The starting design is a helical minibinder of 89 residues, and its target is the endoribonuclease YbeY from Rickettsiaceae.

Target sequence: MKITVEIAFAEQEWDSYPEINKKQISLVVSDIMQRYKNFAKVQEFELSVLLTNNKQMQDLNKKFRQKDATTNVLSFSDVPIHWEQILEFEPYLDYMYLGDVAFGYETIKAEAAVAGIKFMDHFVHLLIHSILHLIGYDHMDDHSATIMQDLEIEILKRFSIASPY

Starting binder sequence: MLKGSLDILSESDLEMRVLSFAVIFLNVVKENPDKSVDETVEKIKDSAIKHFNKRVKHYKNRGELEKAFEKALKKLLEFYREEIIKERQ

The predicted pose of the binder on its target:
Amino acid sequence: MKITVEIAFAEQEWDSYPEINKKQISLVVSDIMQRYKNFAKVQEFELSVLLTNNKQMQDLNKKFRQKDATTNVLSFSDVPIHWEQILEFEPYLDYMYLGDVAFGYETIKAEAAVAGIKFMDHFVHLLIHSILHLIGYDHMDDHSATIMQDLEIEILKRFSIASPY
Amino acid sequence: MLKGSLDILSESDLEMRVLSFAVIFLNVVKENPDKSVDETVEKIKDSAIKHFNKRVKHYKNRGELEKAFEKALKKLLEFYREEIIKERQ
């Protein structure tokens, strides 16, 4: 399985975190996708990551979500599945585009400070959260929220990050 | 640059998710500060074409998207040429 990550650094403050790179993101994506028998057979997945600021997040949220407000993360899935049907989905085995994820530096930094956790731990959690959204997980009810959160905790343990829940 | 390129892509006949193209464009500009404007625009073009061909490989409406992409790409390359010139002044 090959993971191709396109990253744009559109806010200088992200440069303070050299740990955030194609290799790190690829490891997280690969860990998630290998958990599903059908996805584990795919030769290549690709996603795009925009590391930006609150102003650009507000612009994206307004353009694509009709919400004129900033946010911490935006996920734009290119995979036509819901998490309940993941194992029944038949992917193209040569290449699949997962989607796009955008991260707003200032909101993420503030959230980590309020929670008393490391910026990198909060970022990796939001990265995991966003990738699960790309493959059809949601929080629409207590059942789906519990399933998604339990999976996030399990993946975070593999990266030596304590549960945020 | 991000907002301008997304406006061009969103107003085109290119009916697909387009944020990935804007990500590619930003990355090419940032990673090639010492290249000429012409060289940078050529890299944007090549990266966009490669990415588009991968994205639409299995699309049933690939032919319609190819026409829309070619038209949108011409506008985007002109936009980025002007933006790179401004930024390097």

The binder's first helix lies against the target helix carrying Q56 and K63, its second crosses the target's strands, and its third faces target tyrosines and acidic residues. All structures and outcomes here come from computer prediction, not measurement. Each variant changes the binder and is compared with the parent sequence, the best design up to that point.

## R17->I and V23->A

In the binder's second helix, R17 touches target F76 and hydrogen-bonds to the S77 backbone, while V23 rests on target E6, I7, A8 and S48. True or false: with R17->I and V23->A, predicted binding is weaker than the parent's?

True, and by a wide margin. No reliable pose emerges. Alanine may leave a gap against the strands, and isoleucine cannot make arginine's hydrogen bond, but their effects cannot be separated.

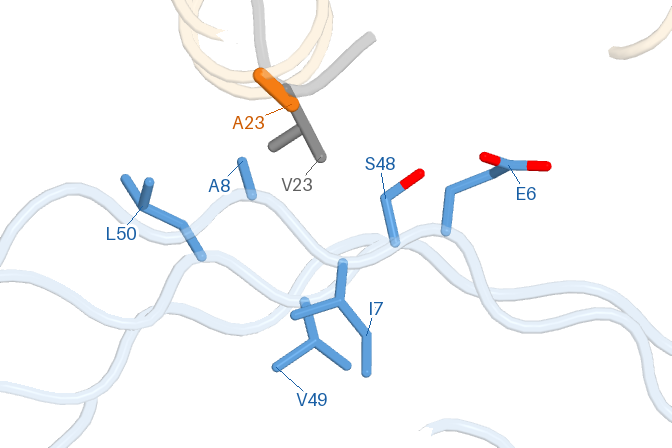
V23->A near target E6, I7, A8 and S48, with the old side chain gray, the new one orange and target residues blue. The close-ups each come from a single predicted structure, whose polar contacts are dashed; some don't hold up in repeat predictions, and the text doesn't count them.

## S10->P and K30->R

Binder S10, in the first helix, grazes target K63 and F64; K30, in the second, grazes target F9. Is the predicted effect of S10->P and K30->R on affinity positive, negative or null?

Strongly negative. Neither new residue holds a steady contact. Some hydrophobic packing appears elsewhere, but binder D7 loses its salt bridge and R17 its grip on target F76 and S77. Proline may distort the first helix.

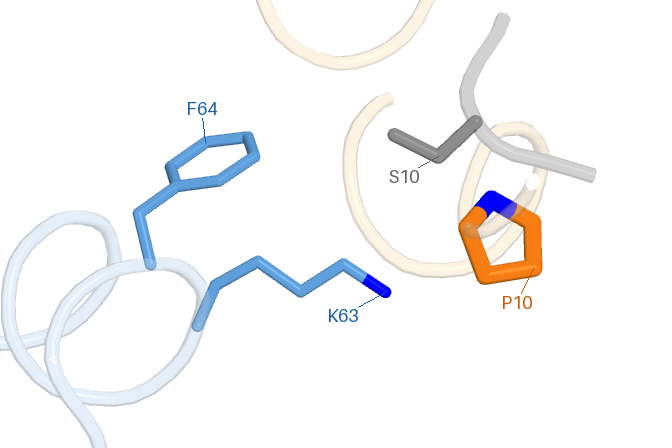
S10->P beside target K63 and F64.

## L26->Q and K57->D

Binder L26, in the second helix, leans on target A8, and K57, in the third, pairs with target D94. Should L26->Q with K57->D be avoided?

Not necessarily: predicted binding is about level, and the parent stays. Q26 only brushes target A8, F9 and A10, and D57 has no lasting partner. Binder R55 and H58 gain contact with target Y95, which may offset the losses.

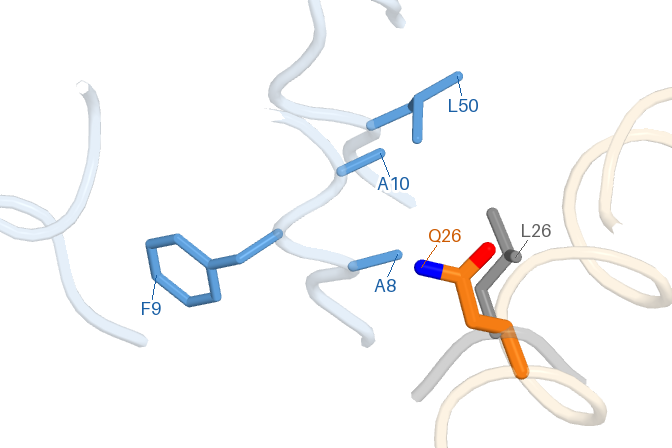
L26->Q beside target A8, F9, A10 and L50.

## D7->W and K30->F

Binder D7, in the first helix, forms a salt bridge with target K63, while K30 hardly reaches target F9. Is the variant with D7->W and K30->F predicted to be better, worse or tied?

Much worse, with no dependable pose. Both changes trade a charge for a bulky ring that may fit poorly, but there are no contacts to confirm this.

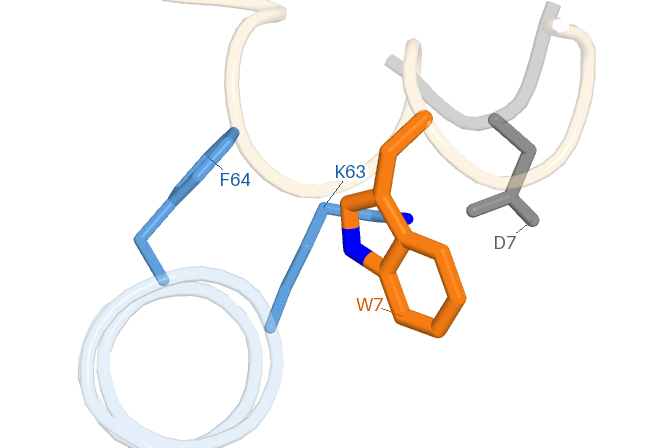
D7->W near target K63 and F64, with the variant laid onto the parent's pose.

## L19->N and H58->V

Binder L19, in the second helix, sits against target F76 and D100. H58, in the loop after the third helix, touches target Y92 and hydrogen-bonds to D94. Are L19->N and H58->V harmful or helpful to the modelled complex?

Very harmful; the binder has no convincing placement. Polar asparagine probably suits the surface around target F76 poorly, and valine's side chain cannot hydrogen-bond to D94.

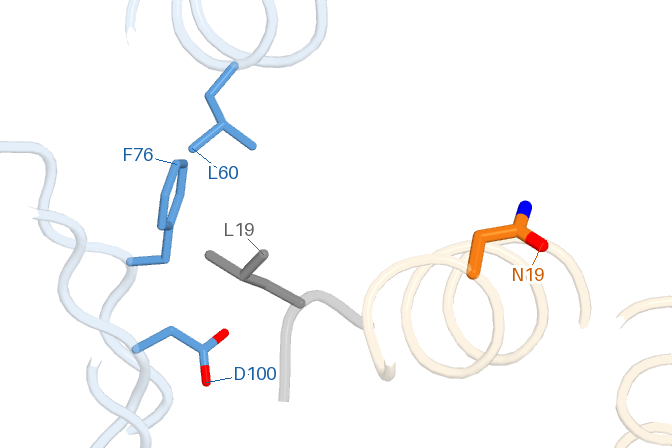
L19->N near target L60, F76 and D100, with the variant laid onto the parent's pose.

## R17->I and R55->M

Binder R17 contacts target F76 and S77, and R55, in the third helix, pairs with target D78 and lies against Y97. Is R17->I with R55->M bad news for binding?

Yes, predicted binding suffers badly. I17 just skims target D100, and M55 keeps Y97 but cannot form a salt bridge. The binder shifts, gaining contact with target L60 and F64 while losing its polar links to K63 and D94. Losing the charge at 55 is a plausible cause.

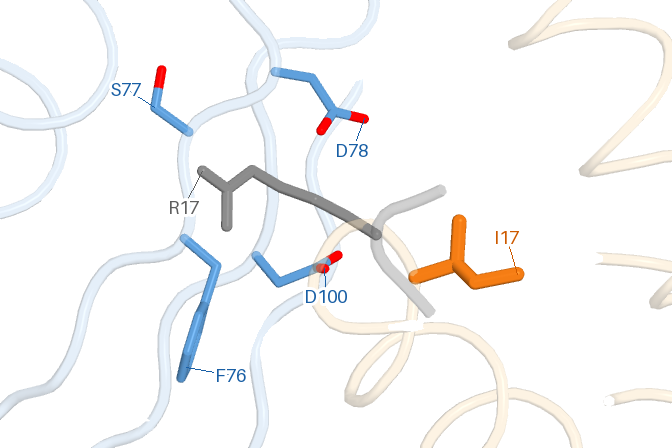
R17->I among target F76, S77, D78 and D100.

## K54->R and Y59->K

In the binder's third helix, K54 pairs with target E44 and E46 and touches Y95. Y59, in the following loop, grazes target D78. True or false: K54->R with Y59->K lowers predicted affinity?

False; it rises, and this variant becomes the parent. R54 keeps target E44 and Y95, while K59 has no steady contact here. The contacts do not explain the gain, though extra positive charge may suit this acidic region.

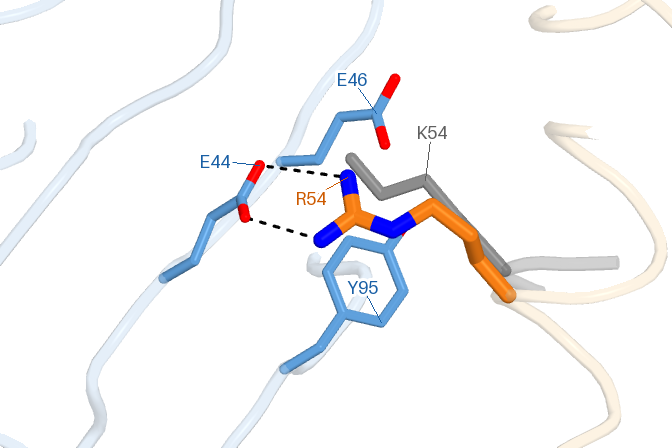
K54->R beside target E44, E46 and Y95.

## L6->D and L19->F

Binder L6, in the first helix, lightly touches target L60, K63 and F64. L19 now nestles against target L50, F76 and D100, with a backbone hydrogen bond to D100. Do L6->D and L19->F have a positive, negative or null effect on computed affinity?

Sharply negative. D6 makes no stable contact, and F19 leaves target F76 while reaching L60, V101 and A102. The pose shifts, and the first helix loses its hold on target Q56, K63 and F64. The ring may be too bulky, or aspartate ill suited to its hydrophobic neighbors.

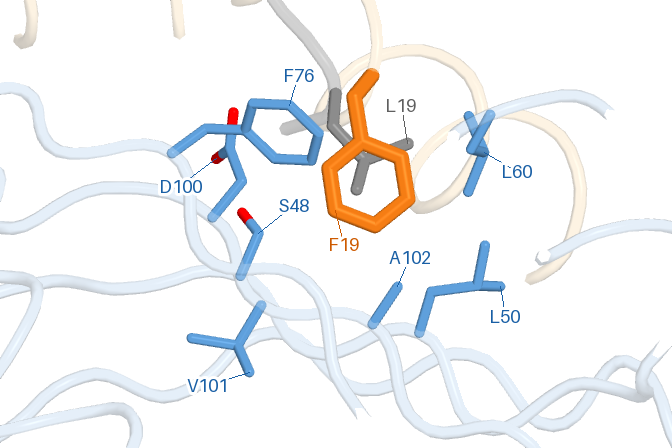
L19->F among target L50, L60, F76, D100 and A102.

## V23->M and R54->E

Binder V23 rests on target E6, I7, A8 and S48, and R54 engages target E44 and Y95. Should a designer steer clear of V23->M with R54->E?

Yes, predicted binding drops steeply, and no trustworthy pose remains. Glutamate at 54 would face the target's own glutamates, so repulsion is likely, although the longer methionine may contribute.

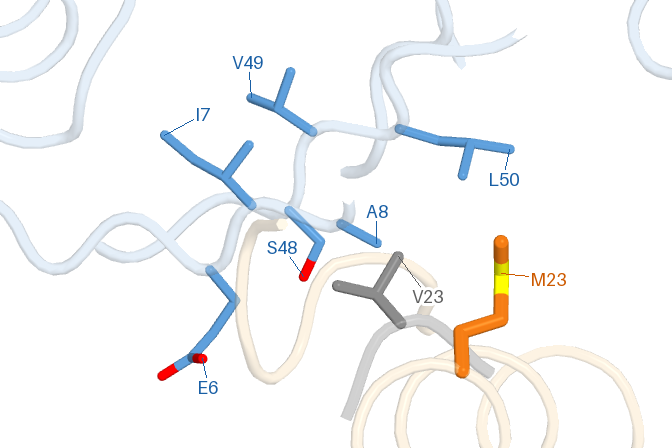
V23->M near target E6, I7, A8 and S48, with the variant laid onto the parent's pose.

## E15->D and R17->F

In the binder's second helix, E15 has no steady partner, whereas R17 touches target F76, S77 and D78, hydrogen-bonding to S77 and D78. With E15->D and R17->F, is predicted binding better, worse or tied?

Better, and both changes carry forward into the parent. F17 has no steady target contact, but D15 and binder L6 settle on target F64, and L19 reaches target L60. This packing may outweigh the lost polar contacts, including binder D7's salt bridge. Arginine at 17 is evidently dispensable in this setting.

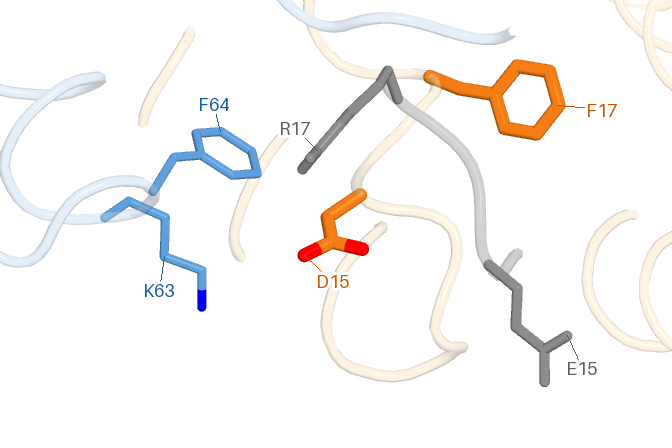
R17->F and E15->D with target K63 and F64, the old binder laid onto the new pose.

## L6->I and H58->R

Binder L6 now lies on target K63 and F64, and H58 touches target Y92 and hydrogen-bonds to D94. Do L6->I and H58->R harm or help the modelled complex?

Neither; they are roughly neutral, and the parent stays. I6 keeps only target K63. R58 keeps Y92 and forms a salt bridge with D94, while binder K57 loses its own, so one interaction may simply replace another.

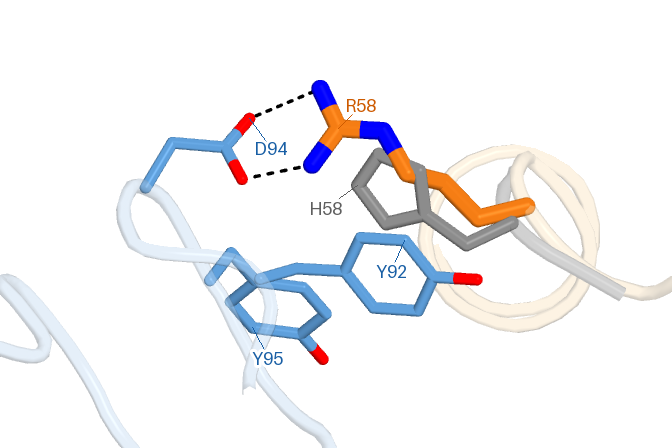
H58->R beside target Y92, D94 and Y95.

## R55->Q and K59->F

In the current parent, R55 pairs with target D78 and D100 and lies on Y97, and K59 also pairs with D78. Frankly, do R55->Q and K59->F spell trouble?

Yes, predicted binding falls a long way. Q55 keeps target Y97 and hydrogen-bonds to D78, but F59 finds no steady partner, and second-helix packing thins. As with methionine at 55, a neutral side chain seems a poor match for these aspartates.

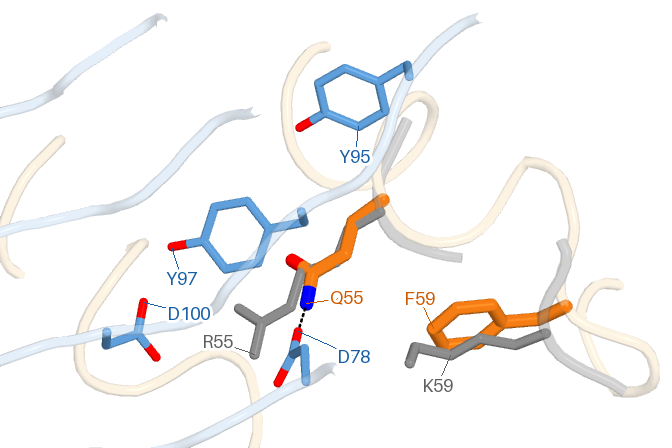
R55->Q and K59->F near target D78, Y95, Y97 and D100.

## S10->D and L19->Y

Binder S10 grazes target K63, and L19 fits among target L50, L60, F76, D100 and A102. True or false: S10->D with L19->Y is predicted to bind less tightly than the parent?

True, far less tightly, although D10 gains a salt bridge with target K63. Y19 picks up target F64 but loses L50 and A102. Like phenylalanine, it may be too large to sit as leucine does.

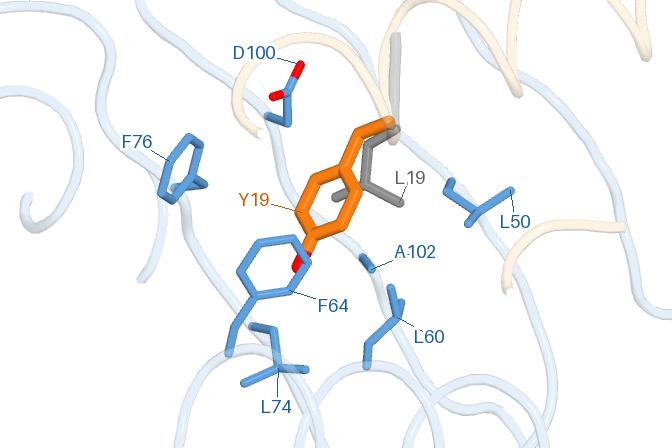
L19->Y among target L50, L60, F64, F76, D100 and A102.

## S20->H and V23->M

In the binder's second helix, S20 brushes target S48, Y97 and D100, and V23 sits on target E6, I7, A8 and L50. Is the predicted effect of S20->H and V23->M positive, negative or null?

Negative. H20 touches target E6 and hydrogen-bonds to S48 and Y97, and M23 adds S48 and V49. Yet binder L26 loses target A8, and R55 its bridge to target D100. The larger side chains may push their neighbors away.

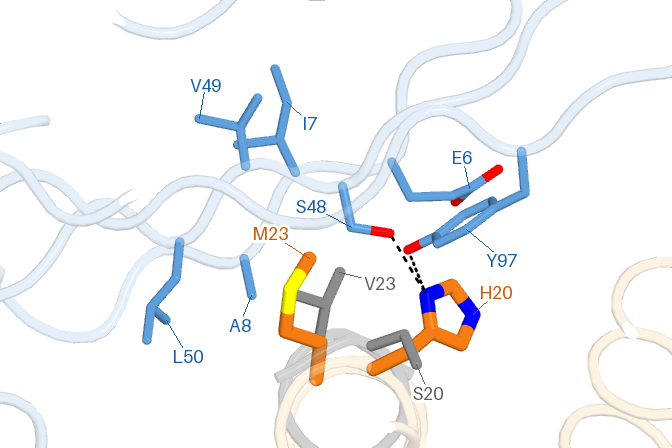
V23->M and S20->H against target E6, I7, A8, S48, L50 and Y97.

## R54->H and K57->L

Binder R54 now pairs with target E44 and E46 and touches Y95, while K57 pairs with target D94. Are R54->H and K57->L best avoided?

Yes, predicted binding drops. H54 keeps only target Y95, L57 has no lasting contact, and binder H58 loses its hydrogen bond to target D94. Since an earlier variant tolerates losing K57, the missing charge at 54 is the likelier cause.

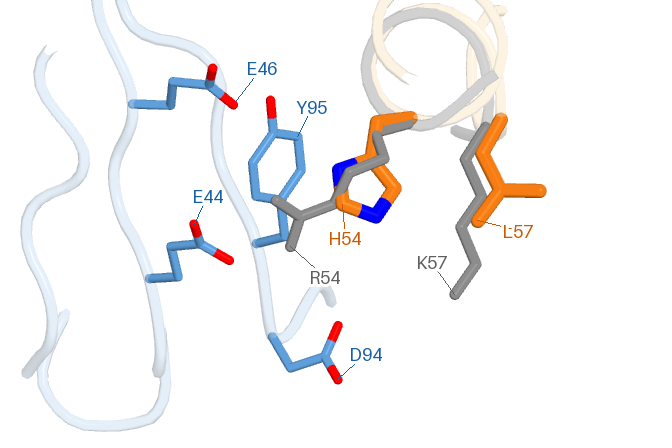
R54->H and K57->L near target E44, E46, D94 and Y95.

## What the target favors

The best design carries E15->D, R17->F, K54->R and Y59->K. It is predicted to bind better than the start, with a confidently modelled interface.

Final binder sequence: MLKGSLDILSESDLDMFVLSFAVIFLNVVKENPDKSVDETVEKIKDSAIKHFNRRVKHKKNRGELEKAFEKALKKLLEFYREEIIKERQ

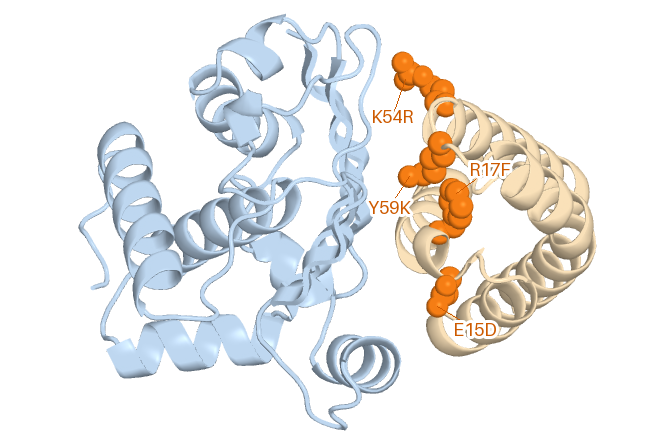
The final complex, with the target pale blue, the binder pale orange and the changed side chains as orange spheres.

Because the changes come in pairs, preferences at single positions remain inferences. The predictions favor a compact hydrophobic center: leucine at binder 19 among target L50, L60, F76 and A102, and valine at 23 against target E6, I7, A8 and L50. Binder L2, L6, D15 and V18 extend that packing along the target helix from Q56 to F64.

They also favor positive charge at binder 54, facing target E44 and E46, and at 55, facing target D78 and D100, with lysine at 59 nearby. These long side chains at 54 and 55 also lie against target Y95 and Y97. Histidine or arginine serves at binder 58, beside target Y92 and D94, while 26 and 57 appear more forgiving.

The predictions argue against aromatic or polar replacements at 19, resizing 23, removing the positive charge at 54 or 55, and proline within the first helix. Added contacts alone do not guarantee better predicted binding.